A histidine on a surface loop of bacterial steroid Delta-isomerase marks this binding site, which also takes in a glycine-rich helical stretch and several hydrophobic strand residues. The binder is a helical miniprotein of 69 residues.

Target sequence: MPSETTMRTAMQAYLDALNNRDVARIIALFAEGGTVEDPVGSGVHDARPGLTRLVGGLPDGATFTLDTPIRASHGSGAAMAFTVRMVLDGKPIQIRSLDVMQFDDEGLITEMKAYYGPSDITS

Starting binder: DDAVLDLSSEYFQRVVSRFAREQGLSPPERVALYIRFLMHIGDYVEEQDVEVSEDNPDPLLELLARLAR

This is the structural model for those sequences.
């Protein structure tokens, strides 16, 4: 199992890399064949190509702010809640997302699920 | 050449925004559609073996129609 510190560090690195649009850093956090479902219910995709396109499609100036301390676990999973702020089609938008990650023994993310429903997207 | 990789985020945003307005989507629905579009577009282009360019947005519009259902 990865350590609590390893998981917390990876979660923080993911958030930091989103804020810097550092695609290479993001995909390096994922295991080969790792998956993403964002939001949950929209379909599961390979994380590395999926997150490359997601990050590449972000409007300029999008920010990701941690809402509460990152939560590790007694196992190989961790979660964090953050707010995305962006301007899309001239409108300010917020998304409150809860991201849940599973990790392998090497500390790479094998599965990421982003929980936000329609009411978590506000303008 | 890799024309899909040459398309800008701004172009994708404009295409999705126009589609969303024509469909009467609310702002939350537009955001949800845009995120889904970004997650699916790579798989769609690869699976359908389609060419995408600013002069030929039809494959993008077809994907959007599928996702909006």
């Amino acid at each position: 199992m990865p350590s609590e510190t390893t998981m917390r560090t990876a979660m923080q690195a993911y958030l930091d890399a989103l804020n810097n649009r550092d695609v290479a850093r993001i995909i390096a956090l994922f295991a080969e064949g790792g998956t993403v479902e964002d939001p949950v219910g929209s379909g599961v995709h390979d994380a590395r190509p999926g997150l490359t396109r997601l990050v590449g499609g972000l409007p300029d100036g999008a920010t990701f702010t941690l809402d509460t301390p990152i939560r590790a676990s007694h196992g190989s999973g961790a979660a964090m809640a953050f707010t995305v702020r962006m301007v899309l089609d001239g409108k300010p938008i917020q998304i409150r997302s809860l991201d849940v990650m599973q990790f392998d023994d090497e500390g790479l993310i094998t599965e990421m699920k982003a929980y936000y429903g329609p009411s978590d997207i506000t303008s | 050449d890799d024309a899909v990789l040459d398309l800008s985020s701004e172009y994708f945003q404009r295409v999705v925004s126009r589609f969303a307005r024509e469909q009467g989507l609310s702002p939350p629905e537009r955001v949800a559609l845009y995120i889904r579009f970004l997650m699916h577009i790579g798989d769609y282009v690869e699976e359908q073996d389609v060419e995408v360019s600013e002069d030929n947005p039809d494959p993008l519009l077809e994907l959007l129609a599928r996702l909006a259902r």

Binding was never measured, so every structure and outcome here is a computed prediction.

At the start, the binder's first helix runs past target G57, L88 and D89, while its second stretches from target I121 to the histidine, H45. Each candidate makes two edits to the baseline, the best binder so far.

The first candidate changes R to N at position 36 and M to V at position 39, and it ranks far worse. On the second helix, R36 originally rests against target S42, and M39 reaches target V36, H45, G50 and L54. Short, branched valine may fill that space poorly, but the edited binder cannot be placed reliably enough to tell.

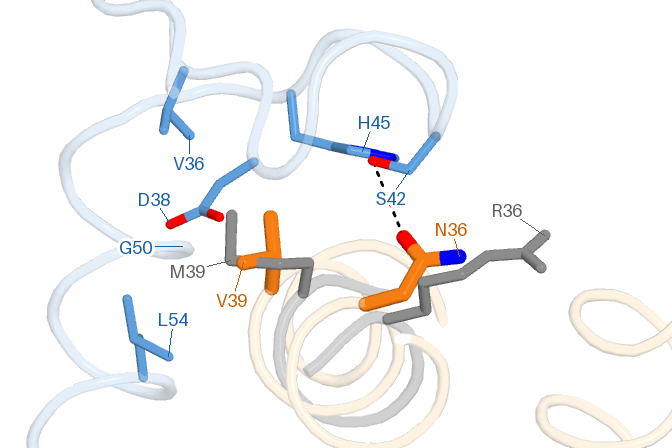
R to N at position 36 and M to V at position 39, with old side chains gray, new ones orange, and target residues including S42, H45 and L54 blue. Here and below, any dashes link polar atoms that lie close in one sampled model; some don't hold up in repeat predictions, and the text doesn't count them.

Changing P to A at position 28 and I to A at position 41 gives a design that ranks worse. A28 keeps proline's contact with target I121, whereas A41 loses a glancing touch on target R53. Trimming the isoleucine may be the costlier edit, though so faint a contact is thin evidence.

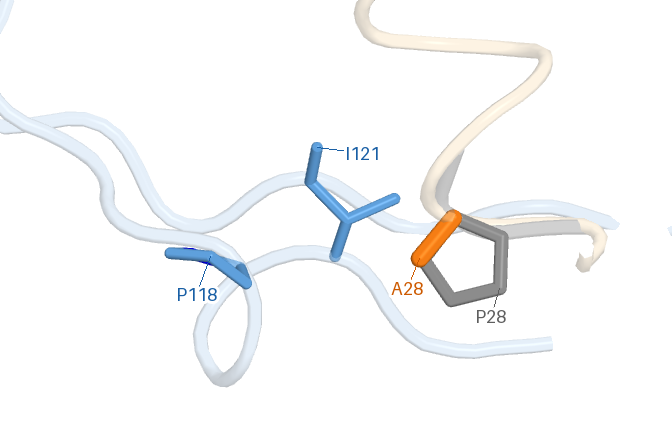
P to A at position 28, beside target P118 and I121.

With P to D at position 27 and M to L at position 39, the candidate ranks better. Where proline only grazed the target, D27 forms a salt bridge with target K91 and a hydrogen bond with target S123. L39 stays hydrophobic and fits against target D38, H45 and G50. The new charge pair plausibly helps, although leucine may contribute too. Both edits enter the baseline.

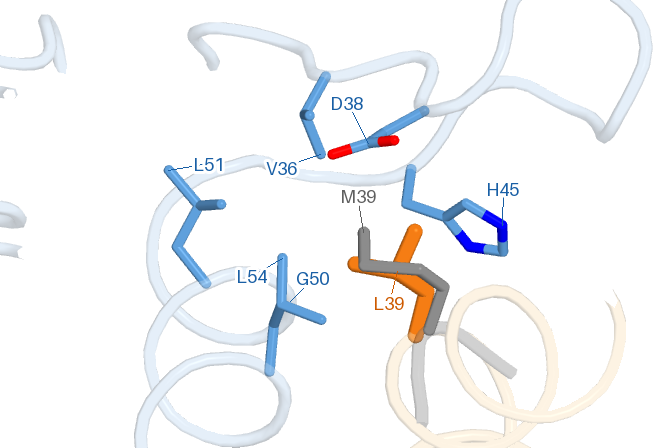
M to L at position 39, among target V36, D38, H45, G50 and L54.

On the first helix, Q to K at position 13 with R to H at position 14 is predicted to bind much more weakly. Q13 lies against target P59, L88 and D89 and hydrogen-bonds to the D89 backbone, while lysine only skims the surface. H14 gives up a marginal contact with target D89. Losing glutamine's close fit seems the larger cost.

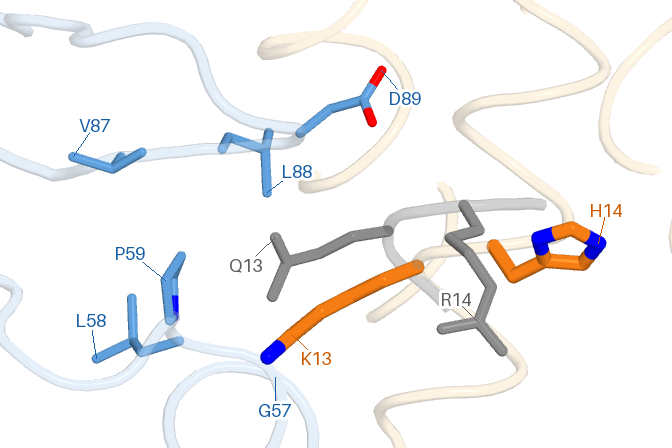
Q to K at position 13 and R to H at position 14, near target P59, L88 and D89.

Pairing Q to K at position 13 with Y to I at position 34 ranks far worse. Neither new residue holds a contact with the target. Y34 had leaned on target L88 and hydrogen-bonded to the backbone of target G57, which takes a reach and a hydroxyl that isoleucine lacks. Lysine now features in two large losses, though never alone.

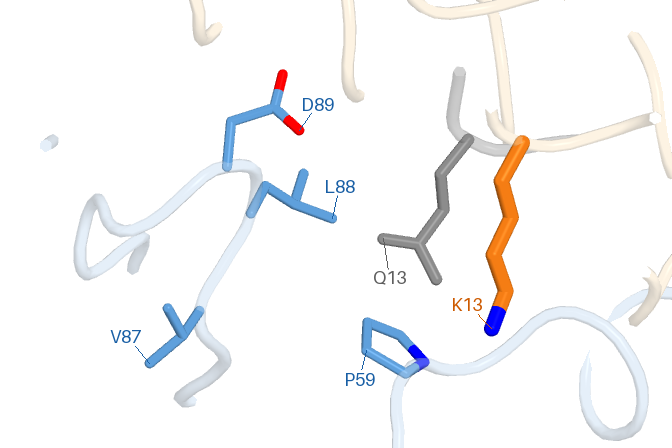
Q to K at position 13, with target P59, V87, L88 and D89.

The next candidate carries S to L at position 9 and D to Y at position 27, and it ranks far below the baseline. No dependable model of the complex emerges. Chemistry suggests two costs: leucine cannot replace the serine hydroxyl in bonding to the backbone of target G57, and tyrosine has no negative charge for target K91.

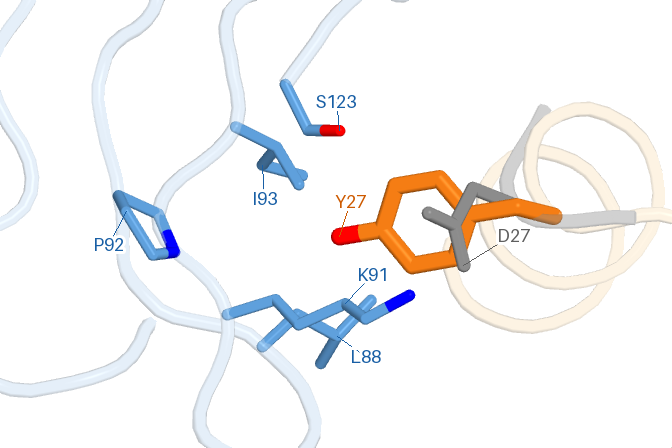
D to Y at position 27, near target K91, I93 and S123.

Tighter binding is predicted for H to D at position 40 with G to P at position 42. D40 preserves the hydrogen bond and packing with target H45. Glycine barely reached target R53, but P42 sits against both that residue and target P49, and binder F12 and L38 also gain contact with the arginine. Proline often disrupts helices, yet here the added packing may outweigh that cost. This candidate becomes the baseline.

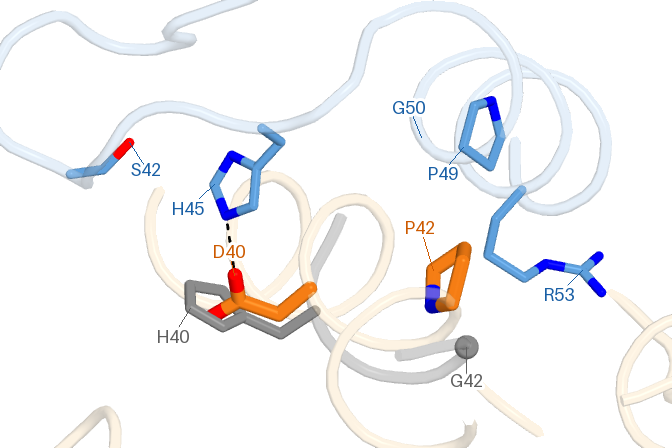
H to D at position 40 and G to P at position 42, with target H45, P49 and R53.

Editing R to E at position 36 and D to T at position 43 leaves the ranking essentially unchanged. E36 still touches target S42 but loses the hydrogen bond to its backbone, while T43 removes a negative charge near target D46. A lost bond and a relieved repulsion may cancel. Neither edit is kept.

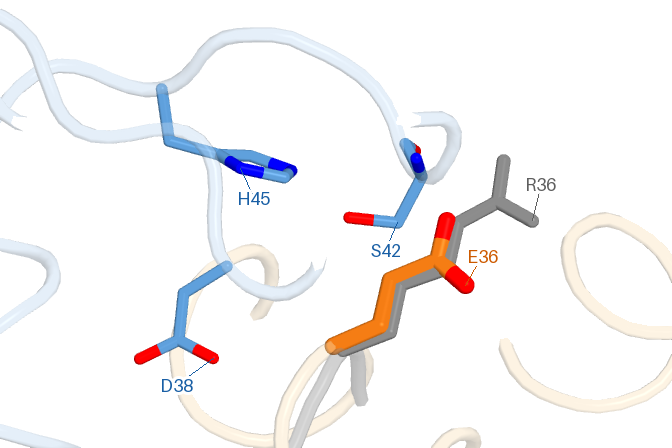
R to E at position 36, beside target D38, S42 and H45.

A candidate with L to Y at position 38 and L to S at position 39 ranks far worse. In the baseline, L38 covers target R53, L54 and G57, and L39 nestles among target D38, H45, G50, L51 and L54. The new binding arrangement is uncertain, but a bulky ring beside a small polar residue probably matches this surface less well than two leucines.

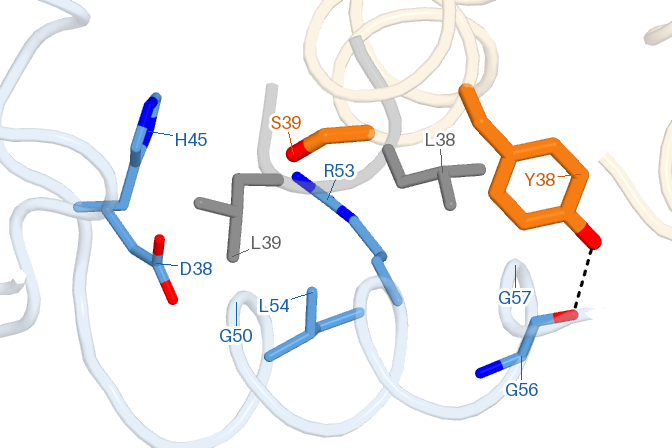
L to Y at position 38 and L to S at position 39, with target H45, G50, R53, L54 and G57.

After F to V at position 12 and I to D at position 41, the binder is predicted to bind far more weakly. Both original residues press against target R53, whereas V12 loses contact and D41 only brushes it. Aspartate might look like a natural partner for arginine, but this arginine appears to favor nonpolar cover from these positions.

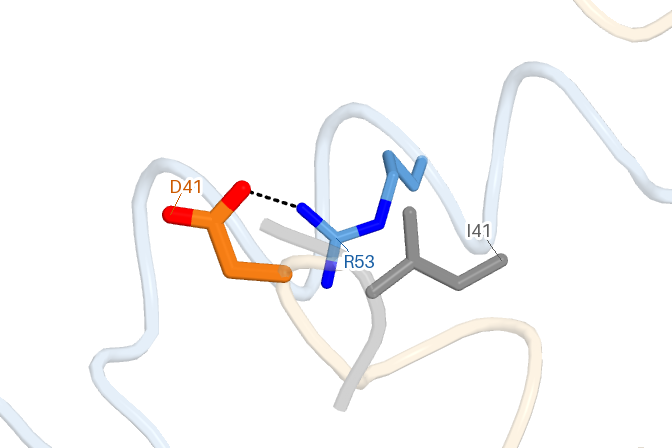
I to D at position 41, next to target R53.

Combining S to M at position 9 with R to L at position 36 ranks much worse. M9 still touches target G57 and L36 still touches target S42, but the hydrogen bonds to both backbones disappear. Hydrophobic contact seems a poor substitute for these polar links.

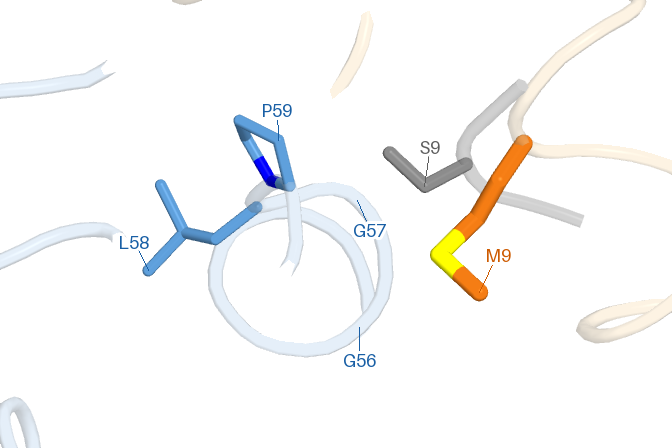
S to M at position 9, along target G56, G57, L58 and P59.

Next come S to I at position 17 and V to W at position 31, which together rank far worse. I17 loses serine's hydrogen bond to target D89. V31 fits against target I93, I95 and I121, while tryptophan leaves I121 and spreads onto target P59, M86 and L88. Binder Q13 and D27 also lose hydrogen bonds, suggesting that the extra bulk shifts the interface.

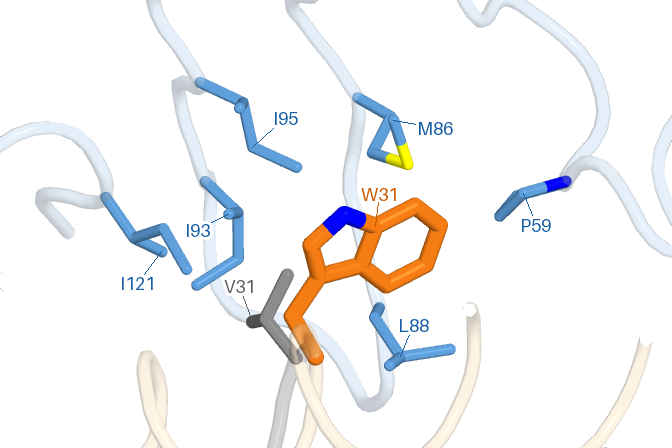
V to W at position 31, among target M86, L88, I93, I95 and I121.

For L to F at position 38 with D to E at position 43, predicted binding is much weaker. F38 meets the same target residues as leucine, R53, L54 and G57, and E43 remains near the like charge of target D46. The contacts do not explain this loss.

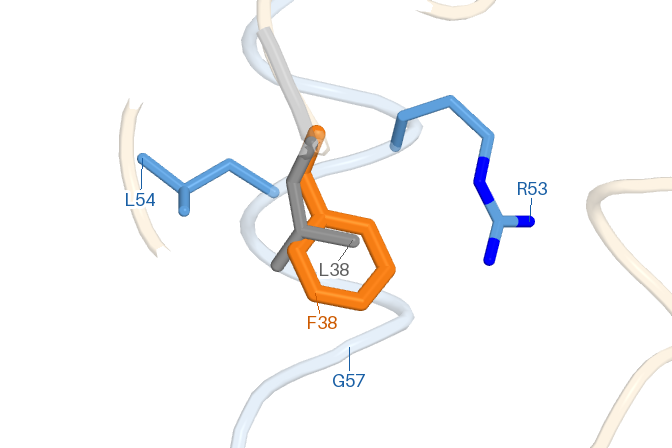
L to F at position 38, against target R53, L54 and G57.

Changing S to D at position 26 and R to G at position 36 makes the design rank far worse, with no trustworthy placement on the target. S26 lies in a binder loop and has no lasting target contact. Glycine removes the side chain that engages target S42 and may also loosen the second helix.

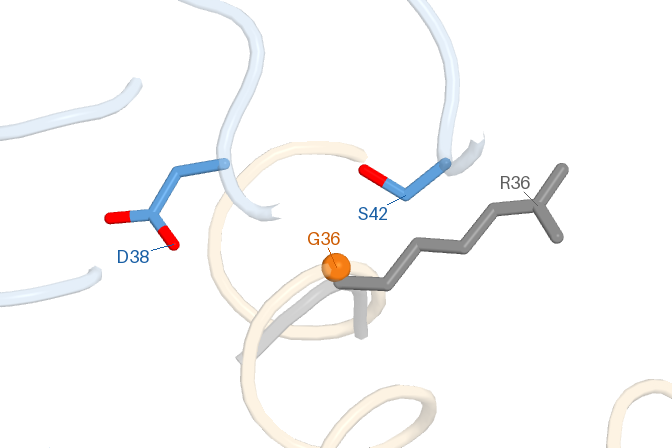
R to G at position 36, near target D38 and S42.

The candidate joining P to A at position 28 with R to N at position 36 ranks better. A28 retains contact with target P118 and I121. N36 keeps the bond to the backbone of target S42 and adds hydrogen bonds to that serine's side chain and to target H45, so a compact amide seems well suited to this loop. Both edits join the baseline. Each appeared earlier in a losing pair, where its partner or the different baseline may have been responsible.

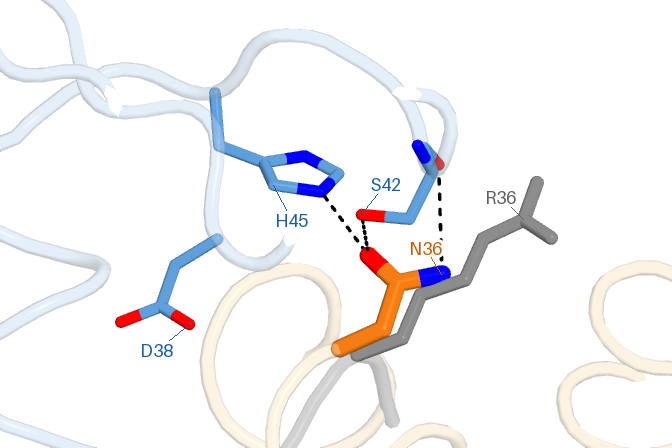
R to N at position 36, with target D38, S42 and H45.

With S to P at position 9 and F to R at position 12, the design ranks far worse. P9 touches target G57 without serine's hydrogen bond and may distort the first helix. F12 has no steady target contact in this baseline. R12 gains a bond to the backbone of target G56 but brings positive charge close to target R53, a likely repulsion.

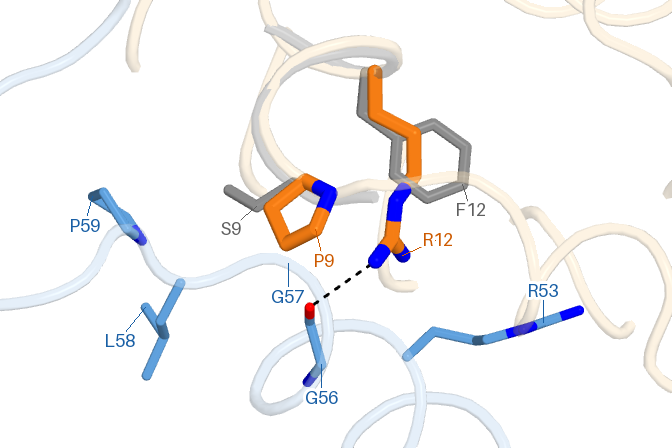
S to P at position 9 and F to R at position 12, near target R53, G56 and G57.

The standing baseline is the best design overall and ranks far better than the start, with a confidently predicted interface. It carries D27, A28, N36, L39, D40 and P42.

Final binder: DDAVLDLSSEYFQRVVSRFAREQGLSDAERVALYINFLLDIPDYVEEQDVEVSEDNPDPLLELLARLAR

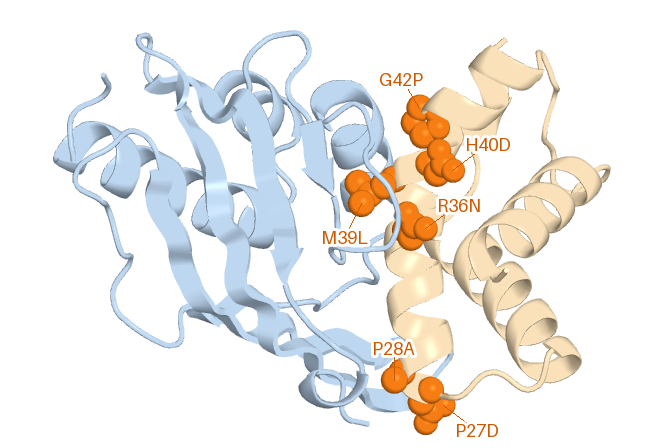
The final complex, with the target pale blue, the binder pale orange, and side chains that differ from the start as orange spheres.

For this target, the predictions favor moderately sized hydrophobic side chains along the binder's second helix: V31 on target I93, I95 and I121, leucines at 38 and 39 around target L54, and I41 and P42 against target R53. Around these they favor well-placed polar groups: S9 and Y34 for the backbone of target G57, Q13 and S17 for target D89, D27 for target K91 and S123, and N36 and D40 for the target loop bearing S42 and H45.

Because edits come in pairs, preferences at single positions remain inferences. Within that limit, the predictions argue against aromatic bulk at binder positions 31 and 38, smaller side chains at 39 and 41, positive charge at 12 and 13, and giving up the hydrogen-bonding hydroxyls at 9, 17 and 34.